Side-chain swaps in a nanobody directed at a sigma-70 region 4 protein

A phenylalanine on one of the target's helices marked the binding site, forming a greasy patch with an alanine and a methionine near several charged residues. The target was an RNA polymerase sigma-70 region 4 domain-containing protein from Nitrospirota, possibly a single domain of it, and the binder was a nanobody. Nothing was tested at the bench, so all structures and effects on binding are computed.

Target sequence: MAEKWYDDLPDDAFLTETDKAYEKAVSTIRDGLNKGLDFDSACAAIEAKNEEMRRHIIDDMLKVLIAEEHFTKNVTLAELAEKLKVSADRLESAKAEMLEDVKNSSIKAFYKSLKPGNA

Starting nanobody: QVQLVESGGGLVQAGGSLRLSCAASGRNFIIDFTGWFRQAPGKEREFVAVVSMYLDITDYAHSVKGRFTISRDNAKNTVYLQMNSLKPEDTAVYYCAVLVRLLGGRYRLYWGQGTQVTVSS

Folding the sequences together gives this model.
């Protein structure tokens, strides 16, 4: 753990070139889904720097869809799995990982950002 | 591509109430937490309250517990801060902040432009 991560949290909304490439790829997946492609087909159209980045984008896109459809719109994971043509086990795993990230990583990151200026 | 719209600030007499709102817009992002911070003249920005967007997790600064309530409306992608029993010491610019999970496991805080709350004695 380092104080340095406080300094790495920008006040500014500017994104790195890597962040912009990720956002573009996610938008490409979204456009394919809006056209009626299944999830894997929509993902086939993305451009990524390498396979590691491609895999991360695809994994995180499932988490975005779970947040938007399941948590915001109350679509069940079974319904979402049918819509995307992915296995229910894949969505359950993505949801579990998303929530664990919130519990362990995001909570820790958030409390570290509170250290300066706590009253 | 997260954009925040804050509202609800203003001038109020001590003992009064205000309700702040923070609406997040944009697509293709996961907001893990939405919170409120405040900054009074000559002081550092300080934490006020936070709520998780997906879990039953809230937290408050000690100075506002029992007087302020944070809540969310997921369908509107909006978080509220109900501020009751306001004191002159609560006078500050109030900022909405969202902790966004970026691809690759990184995090970024996005800040609103702030809304002034002034509590007269």
């Amino acid at each position: 753990m380092a104080e340095k991560w406080y300094d790495d949290l920008p006040d500014d909304a500017f994104l790195t070139e890597t962040d912009k490439a990720y956002e573009k790829a996610v938008s490409t997946i979204r456009d394919g889904l809006n056209k009626g492609l299944d999830f894997d087909s929509a993902c086939a159209a993305i451009e990524a720097k390498n396979e590691e980045m491609r895999r991360h984008i695809i994994d995180d896109m499932l988490k975005v869809l779970i947040a938007e459809e399941h948590f915001t719109k109350n679509v069940t994971l079974a319904e979402l799995a049918e819509k995307l043509k992915v296995s229910a086990d894949r969505l359950e795993s993505a949801k579990a990982e998303m929530l664990e990230d919130v519990k362990n990583s995001s909570i820790k990151a958030f409390y570290k950002s509170l250290k300066p200026g706590n009253a | 591509q997260v954009q925040l719209v804050e509202s609800g600030g203003g001038l109020v007499q001590a003992g009064g109430s205000l309700r702040l709102s923070c609406a997040a817009s944009g697509r293709n992002f996961i907001i893990d937490f939405t919170g409120w911070f405040r900054q009074a003249p000559g002081k550092e920005r300080e934490f006020v309250a936070v709520v998780s967007m997906y879990l039953d997790i809230t937290d408050y600064a000690h100075s506002v517990k029992g007087r302020f309530t944070i809540s969310r409306d997921n369908a509107k992608n909006t978080v509220y801060l109900q501020m009751n029993s306001l004191k002159p010491e609560d006078t500050a610019v109030y900022y909405c902040a969202v902790l966004v999970r970026l691809l690759g496991g990184r995090y970024r805080l996005y800040w609103g432009q702030g809304t002034q709350v002034t509590v007269s004695s």

Residues are numbered sequentially along each chain, not by an antibody scheme. Every swap was made in the binder, and each variant was compared with the parent, the best design up to that point.

The binder bearing Y54W, Y107S and Y110N was predicted to underperform the parent. In CDR2, tryptophan kept the tyrosine's contacts with target Ala67, Phe71 and Met98 and added Leu99. In CDR3, serine gave up the packing against target Ser105, while position 110 made no lasting contact either way. The pose shifted, and no single swap could be blamed.

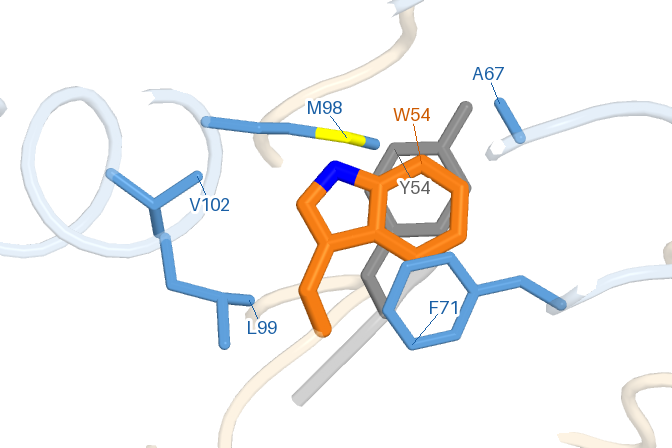
Y54W beside target Phe71, Met98 and Leu99, with the old side chain gray, the new one orange and target residues blue. In every panel, a dashed line is a polar contact in that particular model; the text goes by what most predictions agree on, which may be fewer bonds.

Modelling of L109A with Y110E, both in CDR3, indicated unaltered binding. Alanine lost the leucine's contact with target Leu9, and glutamate stayed clear of the target, suggesting that neither position contributed much in this pose.

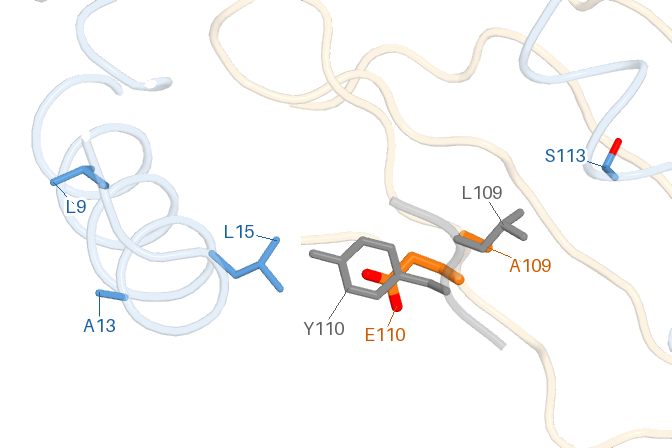
L109A and Y110E with target Leu9, Leu15 and Ser113.

Following Y54R, D59Y and R108E, the complex was predicted to be far less stable. No reliable pose emerged, so new contacts could not be read. In the parent, binder Tyr54 lay on the target's Phe71 patch, Asp59 in CDR2 was unengaged, and Arg108 in CDR3 formed a salt bridge with target Asp19. Reversing that charge may have caused repulsion, but this was not tested alone.

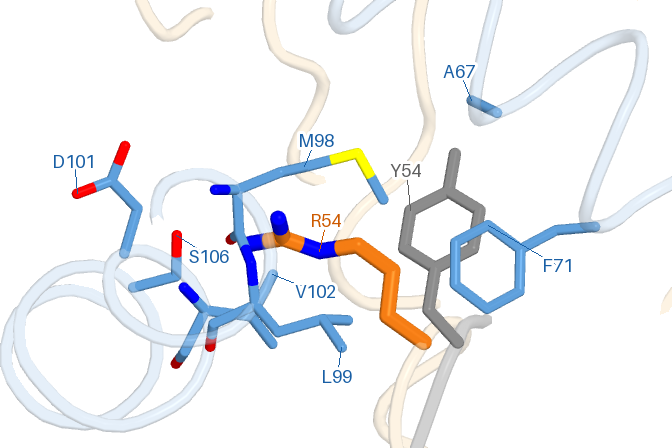
Y54R near target Phe71 and Met98, with the variant laid onto the earlier design's pose.

Computed affinity after I30T and R106K was essentially unchanged. Threonine in CDR1 retained the contact with target Val64 but lost Lys63. Lysine in CDR3 kept the positive charge and the salt bridge to target Asp19, although the pose moved.

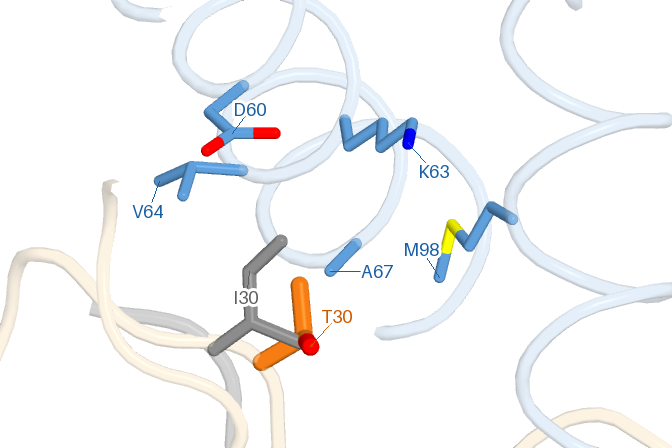
I30T beside target Lys63 and Val64.

The F33H and L102I mutant looked like an improvement in the model. In CDR1, binder Phe33 had simply rested on target Val102 and Ser106. Histidine packed against Val102 and Ser105 and hydrogen-bonded to both backbones and to Ser105 itself, so a polar ring plausibly suited this spot better. Position 102 in CDR3 only grazed the target before and after. The pose shifted, bringing framework Phe37 onto target Ile107 and Tyr111. Both swaps were carried forward.

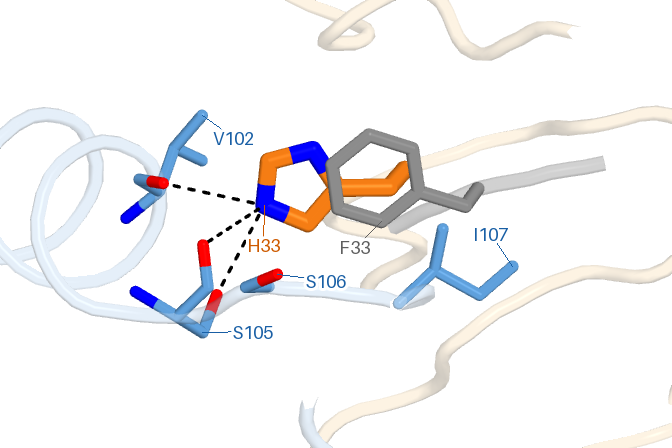
F33H among target Val102, Ser105 and Ser106.

For the D32S and R106W variant, predicted binding persisted at the parent's level. Serine in CDR1 still touched target Val102 but lacked the aspartate's hydrogen bond to Ser105. Binder Arg106, which in this parent lay against target Leu15, became a tryptophan with no stable partner. Neither lost contact appeared essential.

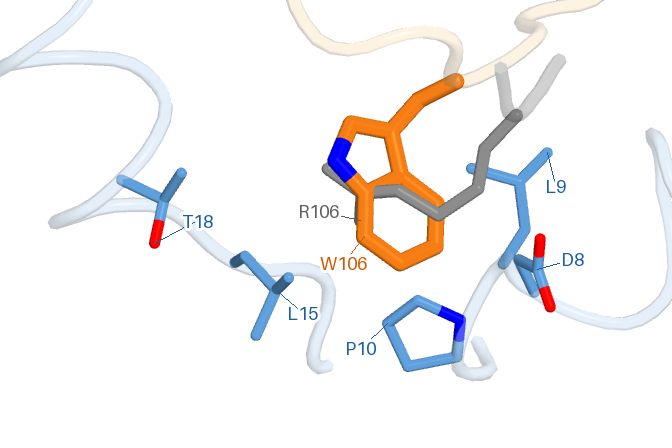
R106W near target Leu9, Leu15 and Thr18.

The binder bearing F29I, G35S and R106H was predicted to perform like the parent. In CDR1, position 29 remained peripheral, while Ser35 packed against target Ile107 and binder Phe37 lost that contact, perhaps an even trade. Histidine at 106 left target Leu15 and only brushed Asp19.

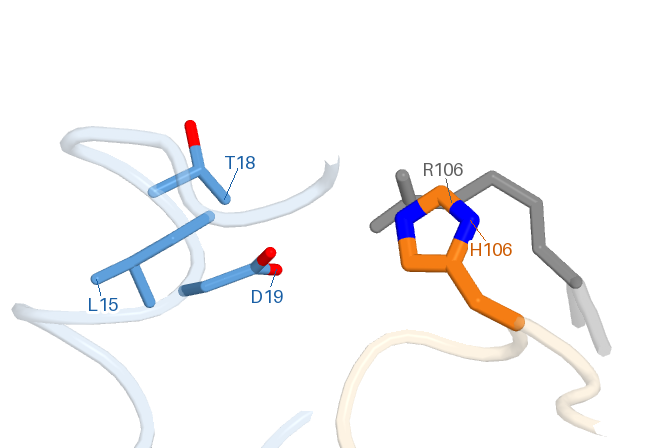
R106H with target Leu15, Thr18 and Asp19.

Modelling of R27K, D32L and G105R indicated improved binding. In CDR1, lysine no longer approached target Arg30 as the arginine had, probably easing repulsion. Leucine at 32 traded the hydrogen bond to target Ser105 for packing on Asp101 as well as Val102, and removed a negative charge near that aspartate. In CDR3, where glycine had made no contact, arginine hydrogen-bonded to the backbone of target Lys4, Trp5 and Asp7, packed on Tyr6 and formed a salt bridge with Asp7. Any of the three could have contributed, and all entered the parent.

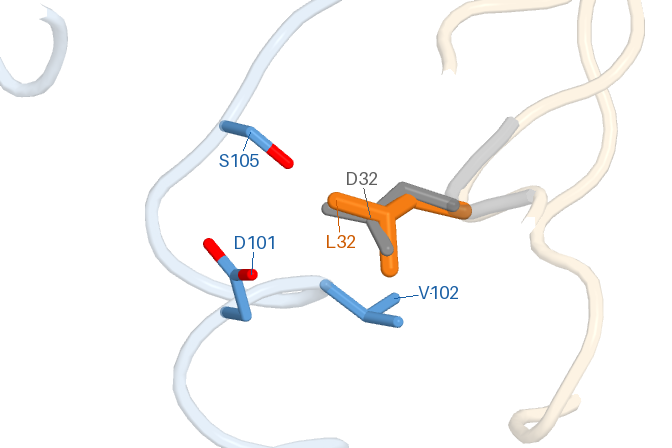
D32L beside target Asp101, Val102 and Ser105.

Following I30N, L32W and L103F, the modelled complex was less stable. Asparagine surrendered the isoleucine's packing on target Lys63 and Val64. Tryptophan at 32 additionally reached target Met98, and phenylalanine in CDR3 added target Thr18 and Met53 to the leucine's Tyr22, His56 and Ile57. Wider contact thus brought no net gain, perhaps because the rings fitted awkwardly or because the loss at position 30 outweighed them.

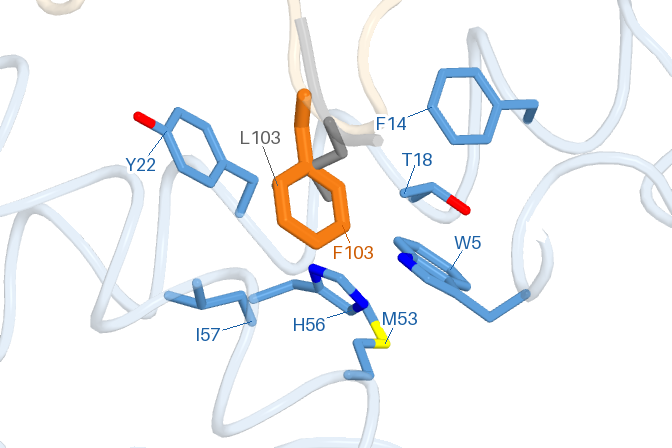
L103F among target Thr18, Tyr22, Met53, His56 and Ile57.

Predicted affinity after D59E, A97G and L99I turned out lower. Positions 59 and 97 lost faint contacts with target Lys108 and Ile107, respectively. Binder Leu99 in CDR3 had packed on target Trp5, Ile107 and Phe110, whereas isoleucine kept only Phe110, and binder Leu109 also left Ile107. Thinner coverage of this hydrophobic surface was a likely cause.

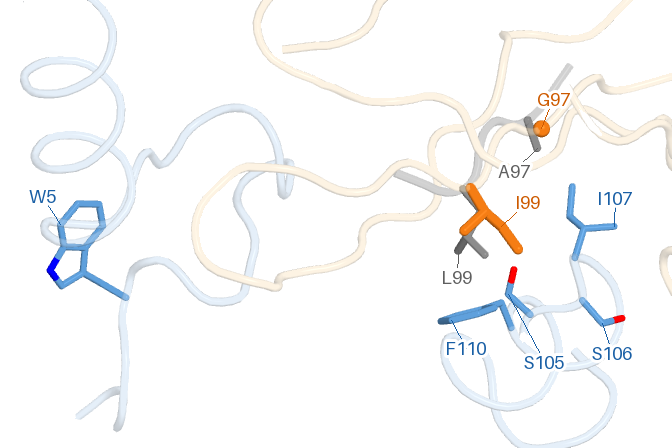
L99I and A97G with target Trp5, Ile107 and Phe110.

In the model, the M53Q and L103A mutant looked no different from the parent. Glutamine in CDR2 just grazed target Val102, where methionine had been unengaged. Alanine kept target Tyr22 but lost His56 and Ile57, suggesting that position 103 did not require bulk.

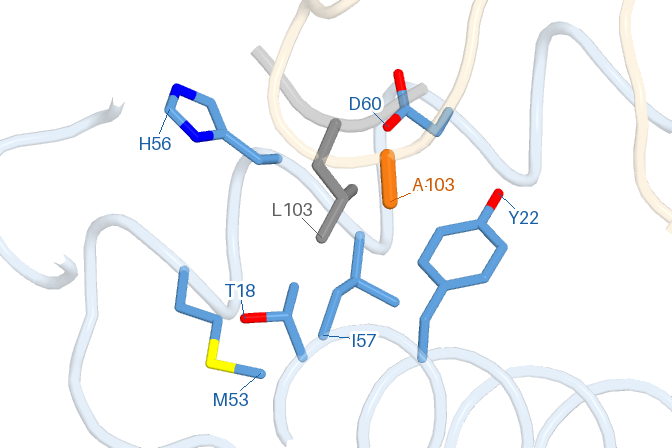
L103A near target Tyr22, His56 and Ile57.

For the Y54F, R101L and Y107T variant, computed binding held about steady. Phenylalanine reproduced the tyrosine's packing, so the hydroxyl seemed dispensable. In CDR3, Leu101 replaced a salt bridge to target Asp101 with packing but escaped the like charge of Lys63. Thr107 lost the tyrosine's hydrogen bond to Asp101 and most of its packing. A new salt bridge from binder Arg105 to target Glu97 may have compensated.

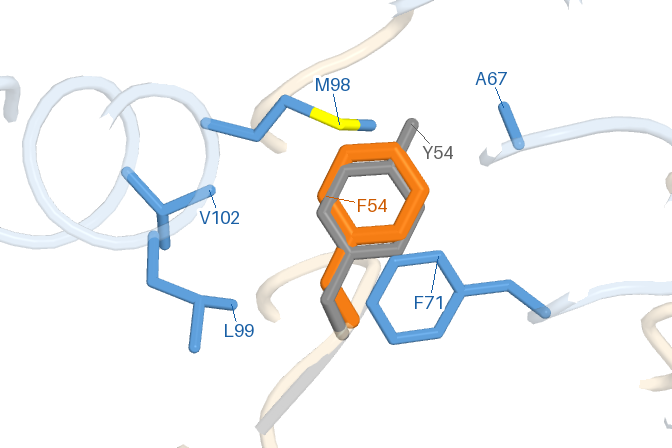
Y54F against target Ala67, Phe71, Met98 and Val102.

The binder bearing I102L and L103A was predicted to match the parent. Position 102 stayed marginal, and alanine only skimmed target Tyr22, Val26, Ile57 and Asp60. Since L103A had already been tolerated, the choice of isomer at 102 seemed to matter little.

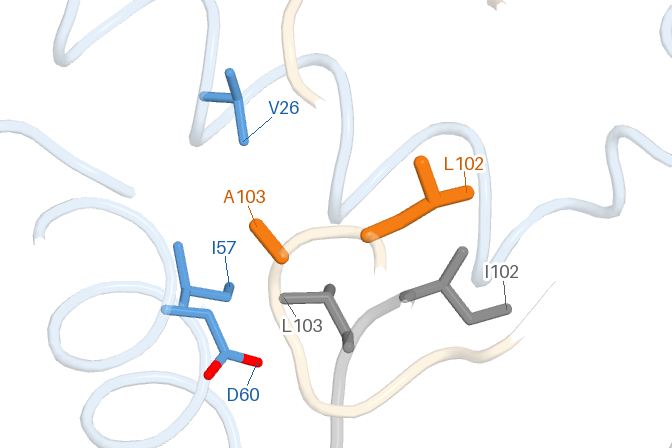
L103A and I102L near target Val26, Ile57 and Asp60, with the old binder laid onto the new pose.

Modelling of F29Y with V98A indicated impaired binding. Either ring at 29 scarcely reached target Val64, and alanine in CDR3 lost only a slight touch on Ile107, so local contacts explained little. The pose did shift, however, taking framework Phe37 off target Ile107 and Arg45 off Tyr111.

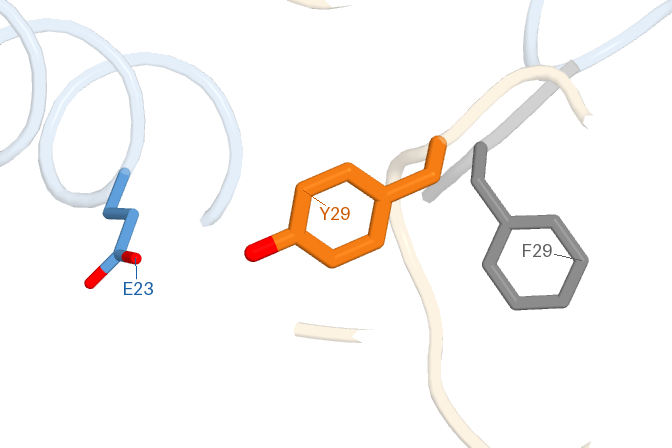
F29Y near target Glu23.

Following I30L and L103T, the complex was predicted to be about equally stable. Leucine held target Lys63 but not Val64, and threonine reduced the packing around target Tyr22 and His56 to light contact. Position 103 again tolerated a smaller residue.

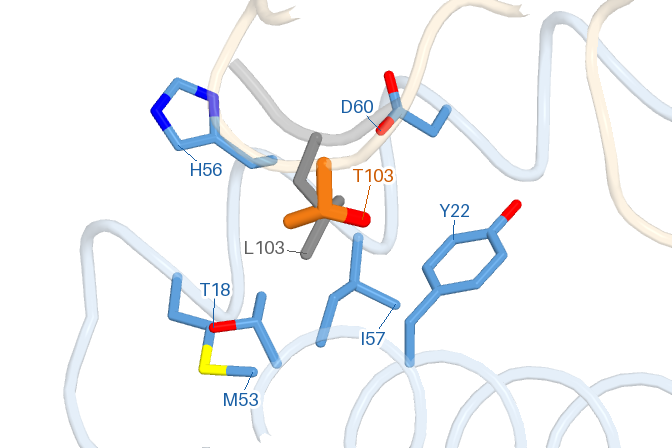
L103T among target Thr18, Tyr22, His56 and Asp60.

Computed affinity after H33F, I102L and R105G, all returns to starting residues, was far lower. Phenylalanine packed on target Ser105, Ile107 and Phe110 but could not make the histidine's hydrogen bonds. Glycine lost the arginine's contacts with the target's N-terminal segment, and the pose shifted. As I102L had been tolerated and remained peripheral, the loss probably arose at 33, 105 or both.

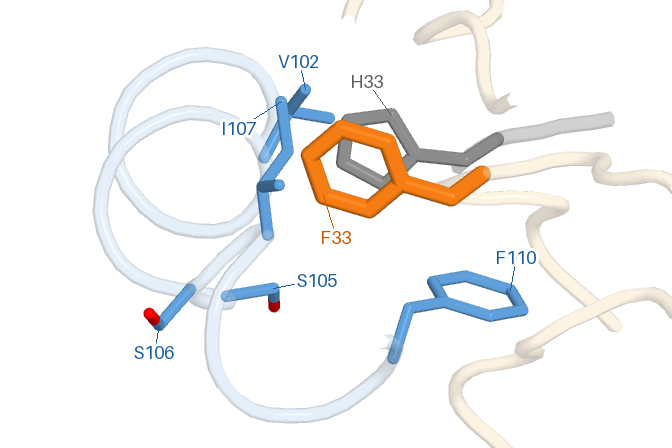
H33F with target Val102, Ser105, Ile107 and Phe110.

The Y54R and L103I mutant looked like a step forward in the model. Arginine kept target Phe71 and gained Leu99, presumably through its aliphatic stem, although it lost Ala67, Met98 and Val102 and came near the like-charged Lys95. Binder Ile30 took up target Met98, and binder Met53 joined in on Phe71. Isoleucine at 103 retained target Tyr22 and Ile57 and exchanged His56 for Val26 and Asp60, perhaps a better fit. Both swaps were kept, though their shares were unresolved. Y54R was evidently tolerable here, which cast suspicion on its companions in the earlier variant.

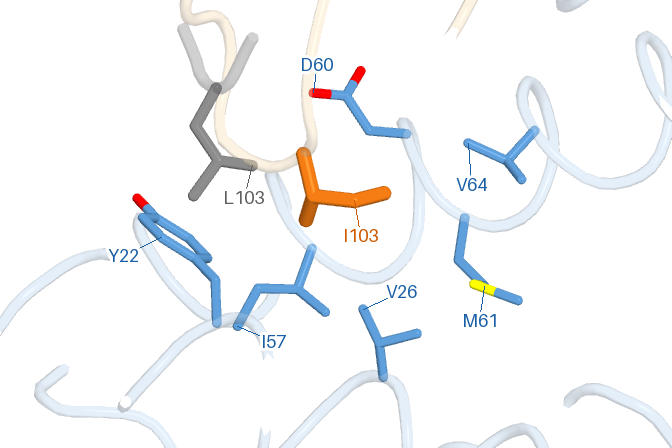
L103I among target Tyr22, Val26, Ile57 and Asp60, with the old binder laid onto the new pose.

This variant was the best overall, with a confidently modelled interface and far better predicted binding than the start. It carried R27K, D32L, F33H, Y54R, L102I, L103I and G105R.

Final nanobody: QVQLVESGGGLVQAGGSLRLSCAASGKNFIILHTGWFRQAPGKEREFVAVVSMRLDITDYAHSVKGRFTISRDNAKNTVYLQMNSLKPEDTAVYYCAVLVRIIGRRYRLYWGQGTQVTVSS

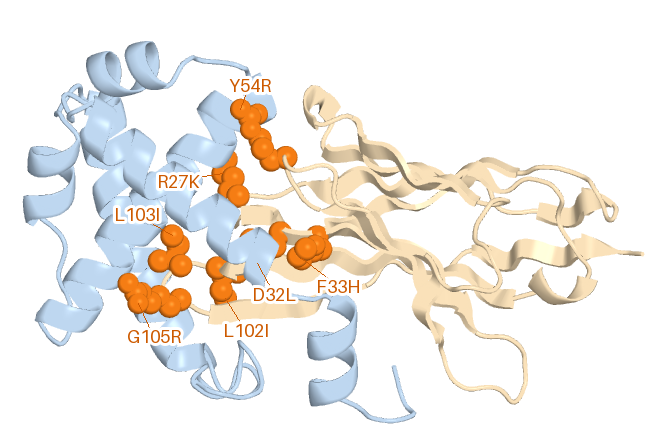
The whole final complex, target pale blue and binder pale orange, with side chains that differ from the start as orange spheres.

For this target, the predictions favored a polar ring at binder position 33, hydrogen-bonding to target Val102 and Ser105, and arginine at 105, although its partners varied and were finally His56 and Asp60. They favored aliphatic residues at 32 against target Asp101 and Val102, at 30 against Lys63 and Val64, and at 103 near Tyr22 and Ile57, where smaller residues also served. Binder Leu99, Leu109 and framework Phe37 together covered target Ile107, Phe110 and Tyr111. Target Phe71 accepted an aromatic ring or an arginine at 54, and binder position 106 was permissive. With the caveat that swaps were always made in groups, the predictions weighed against large rings at 32 and 103, asparagine at 30, an acidic residue at 108 near target Asp19, thinner packing on target Ile107, and above all the joint loss of binder His33 and Arg105.